Scientist: A histidine sits among the greasy helices of this site, hydrogen-bonded to an arginine of our 65-residue minibinder. The target is a YfiT family bacillithiol transferase from Bacteroidota.

Target: MKDEALEKLKYPIGKFQAPEIYSATYLSAKIEEIASFPERLRVVVTNLIEEQLDTNYRNEGWTVRQVIHHCAESHMNCYIRIKWALTENNPVIKSYDENLWSALDDSIQMPIQPSLSILDGLHYRLAYIGSHKFSGD

Starting binder: MKKSVEEIFQELKEEIVKTAEARLAFVLFLDRYKGLNVENLKLILQNLFPPDDEGDNILDYFDER

Co-folded model of the target and the binder:
């Protein structure tokens, strides 16, 4: 049974409205969006220079570099947690503190390419699961 | 050619919102099939930006489009 906190998590963008019925066409379109994300991200970030990468989006906020590395980390956790949800009843899932992770040296200083490569694999695998388990039914 | 901070983050926001919406739709589909508990749903749905003083996250920043 849903509660208000769960409803906020289901609608994290605020105005996003999930359909009451998840058609195969709707799900297939969302799976395609998942699959294409790494290339779309590359279009935005590949030509940025170090000064741009190390620019904050606001005072005391993350840099562009930290956002990119966080994408890899959060999507990796998302992928793993989906696997647990598909294979276990009530899996034990550990949270992490994204601010503490983003303050580590790899998030602050590392070149972005390794994180882009991680996203390539993660989004391919996630889209594969969606395409072969759910949208083909 | 150098993009402004605003241009960079607007472009990032657009792509992050698209994939967040897609991942959310997929997770909600899983909930329909498995009946996930609330704590697991919260853990599967990750914030991209750090929360501010009000506990806001990246998804709250996108609600104004």
């Amino acid at each position: 049974m849903k509660d208000e906190a769960l409803e906020k998590l289901k609608y994290p963008i605020g105005k996003f409205q999930a359909p009451e019925i998840y058609s195969a066409t709707y799900l297939s379109a969302k799976i395609e969006e998942i699959a294409s994300f790494p290339e779309r991200l590359r279009v935005v970030v590949t030509n940025l220079i170090e000064e741009q990468l190390d620019t904050n989006y606001r005072n005391e906020g993350w840099t562009v570099r930290q956002v990119i590395h966080h994408c890899a980390e959060s999507h990796m956790n998302c992928y793993i947690r989906i696997k647990w949800a598909l294979t276990e009843n009530n899996p034990v899932i550990k949270s992490y503190d994204e601010n503490l992770w983003s303050a580590l040296d790899d998030s602050i200083q590392m070149p972005i390419q390794p994180s882009l490569s991680i996203l390539d694999g993660l989004h391919y695998r996630l889209a594969y699961i969606g395409s072969h388990k759910f949208s083909g039914d | 050619m150098k993009k402004s901070v605003e241009e960079i983050f607007q472009e990032l926001k657009e792509e992050i919102v698209k994939t967040a919406e897609a991942r959310l739709a997929f997770v909600l589909f899983l909930d329909r099939y498995k009946g996930l508990n609330v704590e697991n749903l919260k853990l599967i749905l990750q914030n991209l930006f750090p929360p501010d003083d009000e506990g806001d996250n990246i998804l709250d920043y996108f609600d104004e489009r």

Colleague: That is the target's H75. Every structure and binding effect here comes from a prediction, with nothing measured. Each round mutates the binder's best version so far, the template.

Scientist: Do E21F and R23F, in the first helix, make a gain or a loss?

Colleague: A predicted gain, so they enter the template. Position 21 extends its reach from the target's F16 to the whole I13 to F16 loop. Position 23 gives up its hydrogen bond to H75 and contact with I34, and lays a ring against H75, C78, H123 and L126. Both rings plausibly bury more surface, but the pose also shifts, so neither gets sole credit.

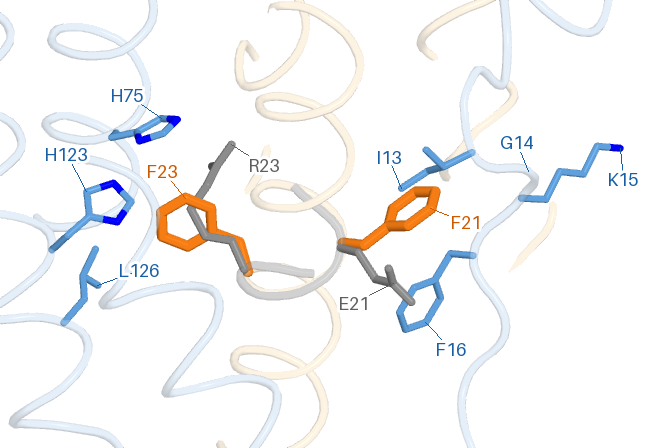
R23F and E21F by the target's I13 to F16, H75, H123 and L126, with old side chains gray, new ones orange and target residues blue. Only one of the repeated predictions is pictured each time, with dashes for its possible hydrogen bonds; some don't hold up in repeat predictions, and the text doesn't count them.

Scientist: What's the likely effect of A22S, L30Y and L43Q?

Colleague: No real change in predicted binding, so the template stays. Serine adds a hydrogen bond to the target's E33, tyrosine settles against L86 and K133, and glutamine bonds through its backbone to R81. Such bonds may merely replace bonds to water.

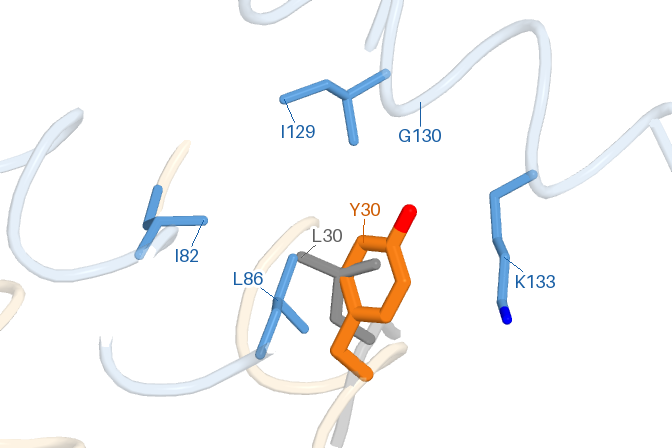
L30Y by the target's I82, L86 and K133.

Scientist: Is the F21L, F23W and N47K version a better binder?

Colleague: No, it's predicted to be poorer. Leucine keeps only F16 of the target's loop, while tryptophan adds Y79 and I82. Lysine, in a binder loop, trades hydrogen bonds to the target's R81, Y96 and E98 for a salt bridge with E98. The lost contacts may outweigh the new ones.

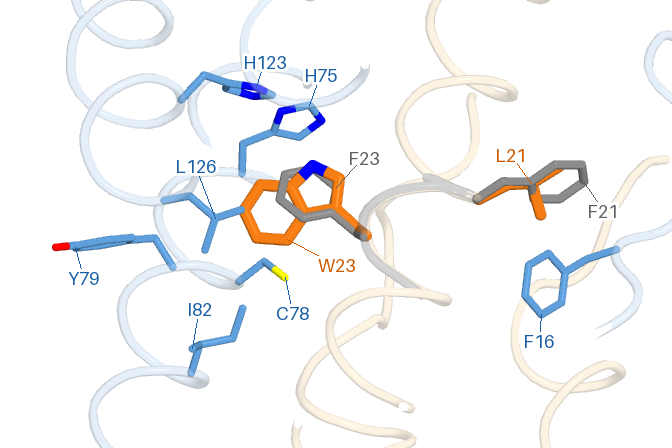
F23W and F21L by the target's F16, H75, Y79 and I82.

Scientist: What's the verdict on L12W, F26Y and L43G?

Colleague: Indifferent, by prediction. Tryptophan spreads from the target's V67 across a greasy patch including L41, V44 and I68. Tyrosine bonds to the backbone of L126 and G130, while glycine loses I93. More contact alone doesn't ensure improvement.

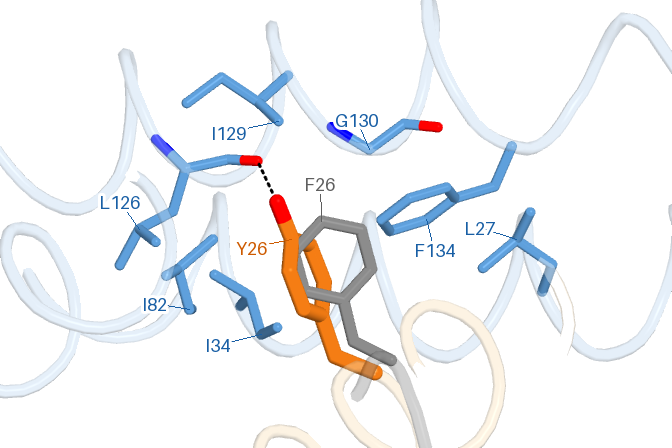
F26Y by the target's I82, L126 and G130.

Scientist: Are K2E and K34A predicted to strengthen or weaken binding?

Colleague: Neither. The lysines only graze the target, one at I49 and Q52, the other at K133, and their replacements make no lasting contact. There is probably little to lose.

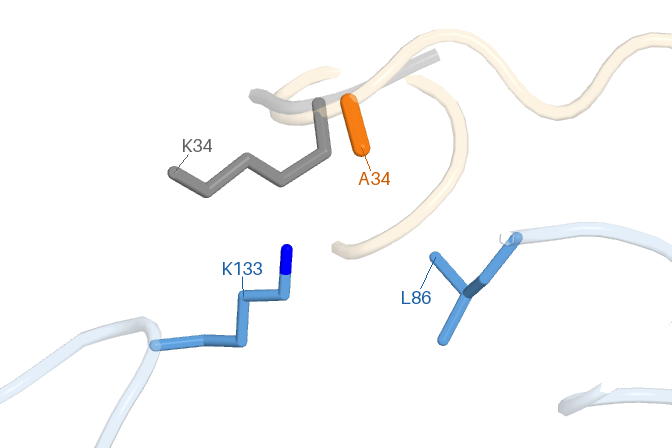
K34A by the target's L86 and K133.

Scientist: Gain or loss for L12M, A25G, E54S and Y61N?

Colleague: Seemingly a wash in the model. Methionine adds the target's V45, V64 and I68, and asparagine bonds to the backbone of F16. Glycine loosens contact with F16, Y26 and K30, while position 54 stays marginal. These may cancel.

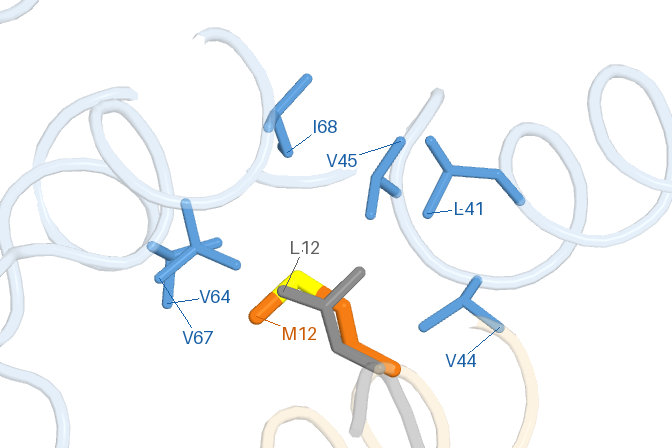
L12M by the target's V45, V64, V67 and I68.

Scientist: What should I expect from F9L, L24Y and N47E?

Colleague: Likely no real change in modelled binding. Position 9 keeps the target's Y57 but loses N56, T63 and V64, and 24 still meets F16. Glutamate forms a salt bridge with R81, perhaps offset by repulsion from E98.

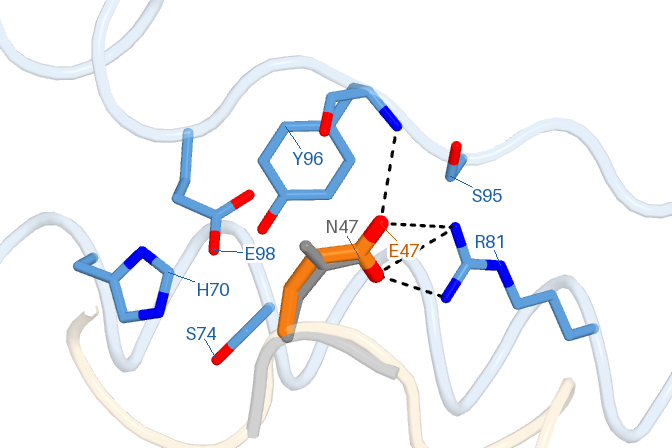
N47E by the target's H70, R81 and E98.

Scientist: Do T19A, A22G, L28D and K34R beat the template?

Colleague: Yes, that's the better predicted binder, and all are carried forward. Aspartate gives up the target's F16 but hydrogen-bonds to Y22, and arginine reaches the backbone of L86, where lysine only brushed K133. Alanine drops a bond to R40, and glycine eases off K30 and I34. The new polar anchors may help, but none is tested alone.

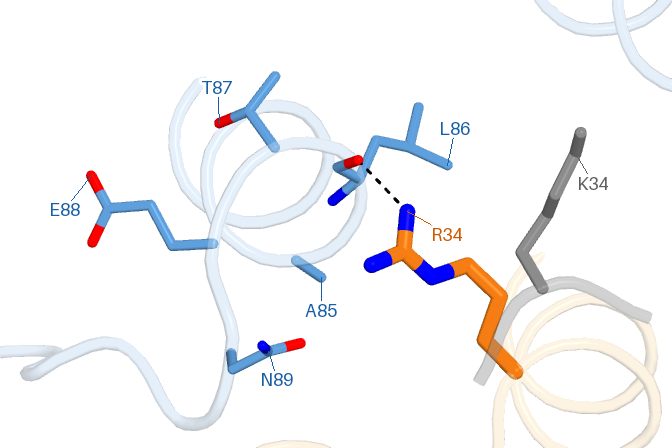
K34R by the target's A85 to N89, with the old binder laid onto the new pose.

Scientist: And the verdict on G22A, F23M and D28L?

Colleague: No real predicted change. Alanine regains the target's K30 and I34, and leucine swaps the Y22 hydrogen bond for contact with F16. Methionine keeps H75 and C78 and adds I34, but loses H123 and L126. So neither that bond nor the ring seems indispensable in this combination.

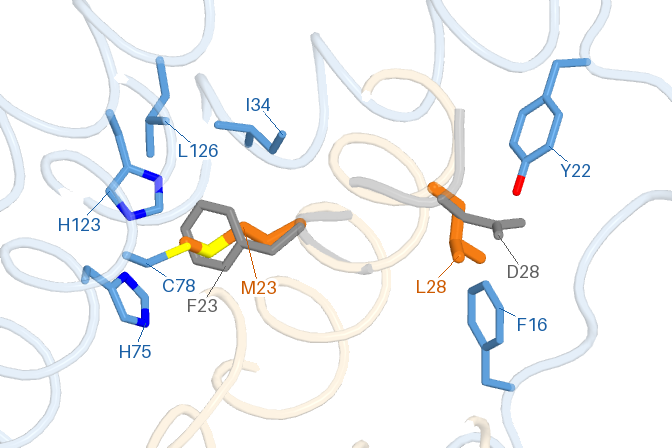
F23M and D28L by the target's F16, Y22, H75 and C78.

Scientist: Do E11D, R32V and Y61H strengthen or weaken binding?

Colleague: They're predicted to weaken it. Aspartate still meets the target's V44, but valine cannot reach Y22 as arginine does, and histidine, in the third helix, keeps F16 while losing A18. Thinner coverage of this loop may be the cost.

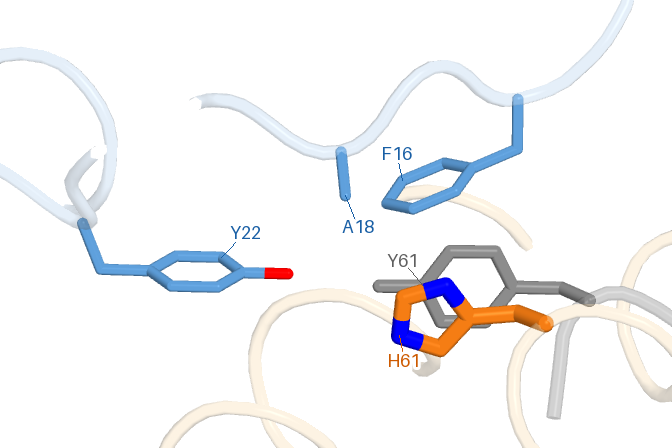
Y61H by the target's F16, A18 and Y22.

Scientist: Are F23Y, L36K and Q46N a gain or a loss?

Colleague: A large predicted loss. Tyrosine keeps the ring's contacts, adding the target's I82 and a hydrogen bond to H123. Lysine abandons A85, position 46 stays marginal, and the binder's N40 loses its bonds to the target's N90 and P91. Burying a hydroxyl or loosening the binder's loop could be responsible, and this round can't separate them.

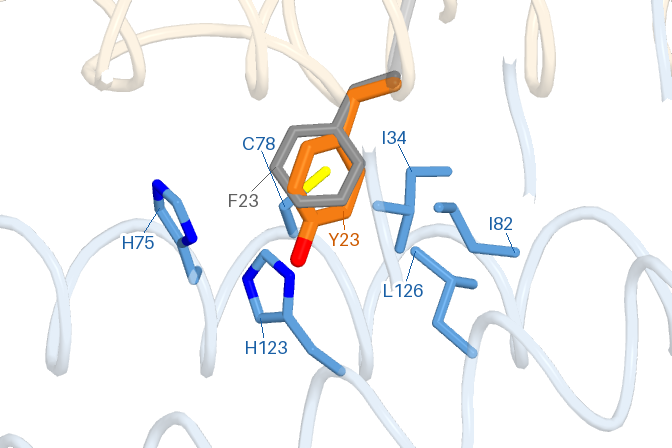
F23Y by the target's H75, I82 and H123.

Scientist: What's the likely effect of E11M, I16L, A19I and F23I?

Colleague: A loss in computed binding. Positions 11 and 16 keep the target's V44 and C71. Isoleucine at 19 spreads toward H75 and H123, but at 23 it only skims I34, H75 and C78. A short, branched side chain probably fills the ring's place poorly.

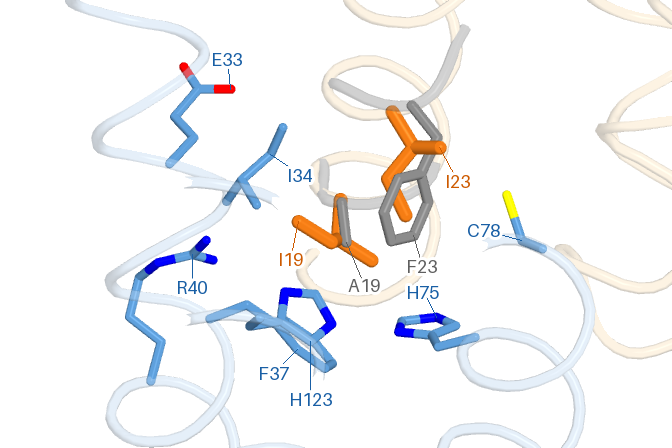
A19I and F23I by the target's F37, H75, C78 and H123.

Scientist: Is the K13Y, L30Y and Y33M version better?

Colleague: No, they're on par in the prediction. Tyrosine at 13 exchanges a bond to the backbone of the target's L9 for nonpolar contact with L9 and V67, possibly an even trade. Position 30 still meets L86, and 33 has little contact to lose.

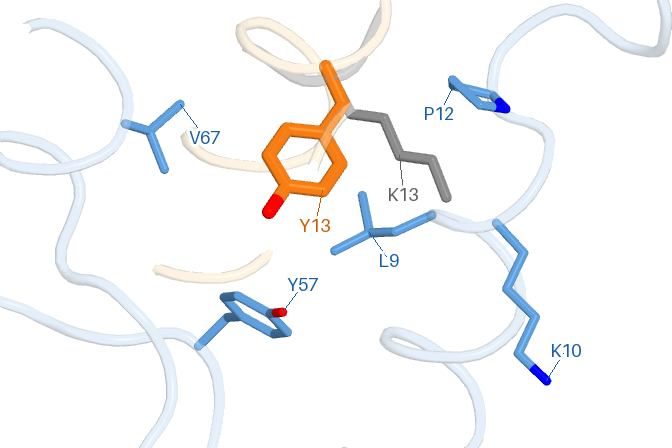
K13Y by the target's L9, P12 and V67.

Scientist: What's the verdict on F29A, L36V, L48T and Y61F?

Colleague: Unfavorable, with weaker predicted binding. Alanine keeps the target's Y22, L27 and F134 as neighbours, but offers them less surface. Valine withdraws from A85 and threonine from S74 and C78, while 61 keeps its contacts. The binder's R34 also leaves the target's L86. Shrinking several hydrophobic side chains probably leaves gaps.

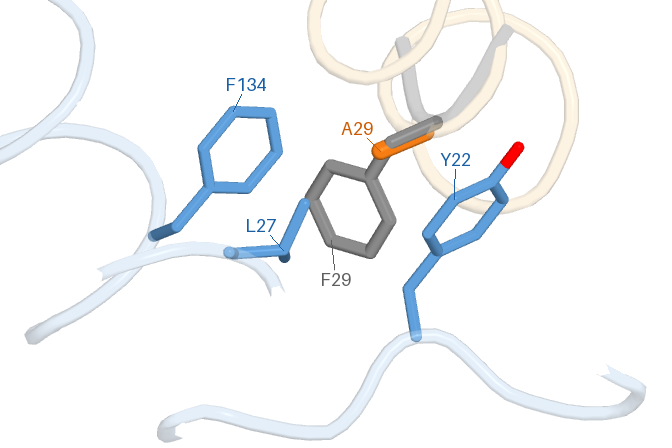
F29A by the target's Y22, L27 and F134.

Scientist: Do E15Y, F26M and P50S strengthen or weaken it?

Colleague: Neither, as modelled. Tyrosine trades a salt bridge with the target's R40 for contact with F37 and V44. Methionine loses I82, and serine loses W62 and V67. The contacts don't explain why this costs so little.

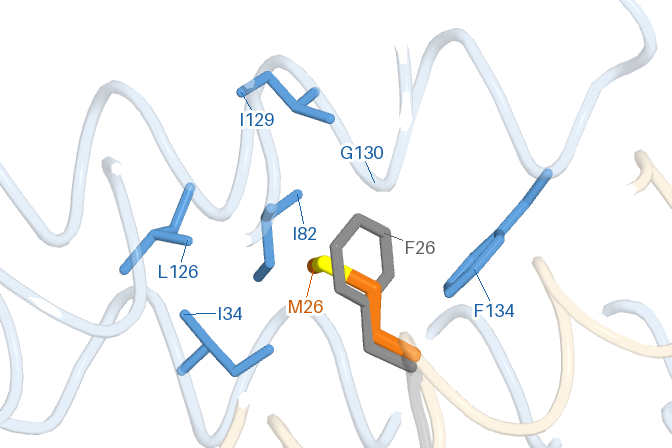
F26M by the target's I82, G130 and F134.

Scientist: Gain or loss for K18R, D56S and I58Y?

Colleague: A predicted gain, and they join the template. Tyrosine meets the target's Y11, where isoleucine had no lasting contact, and serine adds K10 alongside Y11. Arginine moves from I13 to E33, though it nears the like-charged R40. Better coverage around Y11 is a plausible reason, but the mutations come together.

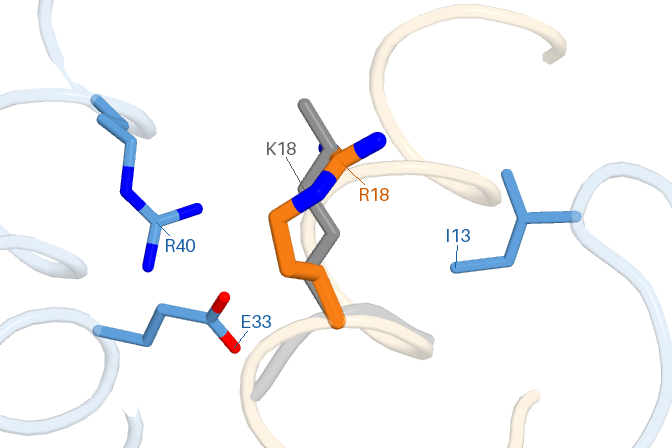
K18R by the target's I13, E33 and R40.

Scientist: What's expected of N47D and D52G?

Colleague: Likely no change in predicted binding. Aspartate keeps the backbone bond to the target's H70, but replaces a hydrogen bond to E98 with a like-charge approach. Glycine loses only a glancing touch on K10. The backbone may matter most at 47.

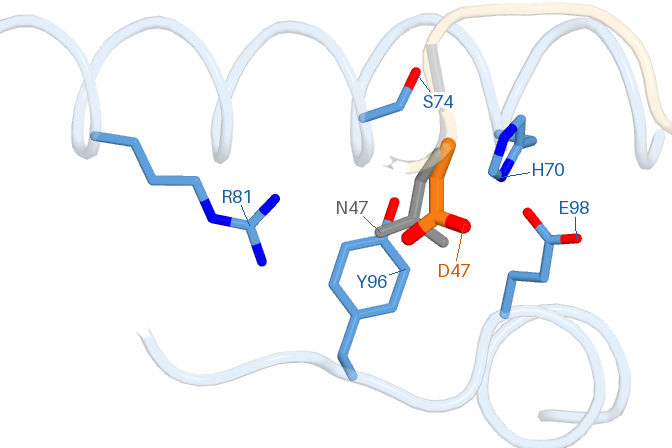
N47D by the target's H70, Y96 and E98.

Scientist: Does F26L with D52G make a better binder?

Colleague: No, they're predicted to be on par. Leucine leaves the target's I82, I129, G130 and K133 for F134, and glycine again gives up little. Position 26 appears to accept various hydrophobic shapes.

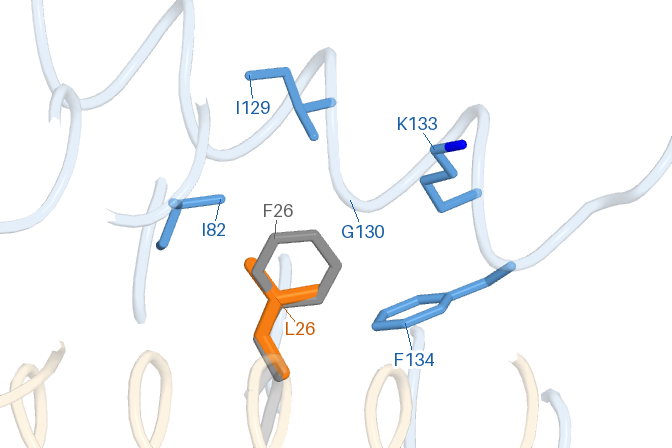
F26L by the target's I82, I129, G130, K133 and F134.

Scientist: Which design comes out best overall?

Colleague: The template carrying K18R, T19A, E21F, A22G, R23F, L28D, K34R, D56S and I58Y. Its predicted binding is far better than the start's, with a confidently modelled interface.

Final binder: MKKSVEEIFQELKEEIVRAAFGFLAFVDFLDRYRGLNVENLKLILQNLFPPDDEGSNYLDYFDER

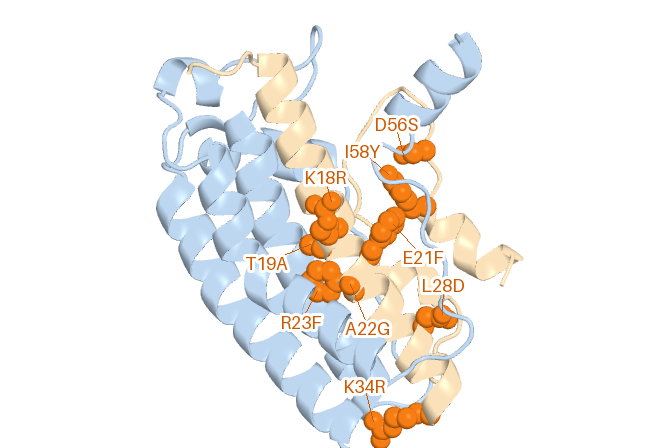
The final complex, with target pale blue, binder pale orange and side chains that differ from the start as orange spheres.

Scientist: So what does this target want from a binder?

Colleague: The predictions favor a long helix with phenylalanine at 21 against the target's I13 to F16 loop, and at 23 against H75, C78, H123 and L126. They favor keeping hydrophobic bulk at binder positions 29, 36 and 48, arginines at 32 and 34, and tyrosine at 58 against the target's Y11. Binder positions 12, 26 and 30 accept several hydrophobic or aromatic side chains, and 47 tolerates acids while its backbone holds the target's H70.

Because mutations come in groups, the warnings are tentative. The predictions argue against tryptophan, tyrosine or isoleucine at 23, although methionine is tolerated. They also argue against shrinking 21, replacing the leucines at 36 and 48, and giving up contact with the target's A18 and Y22.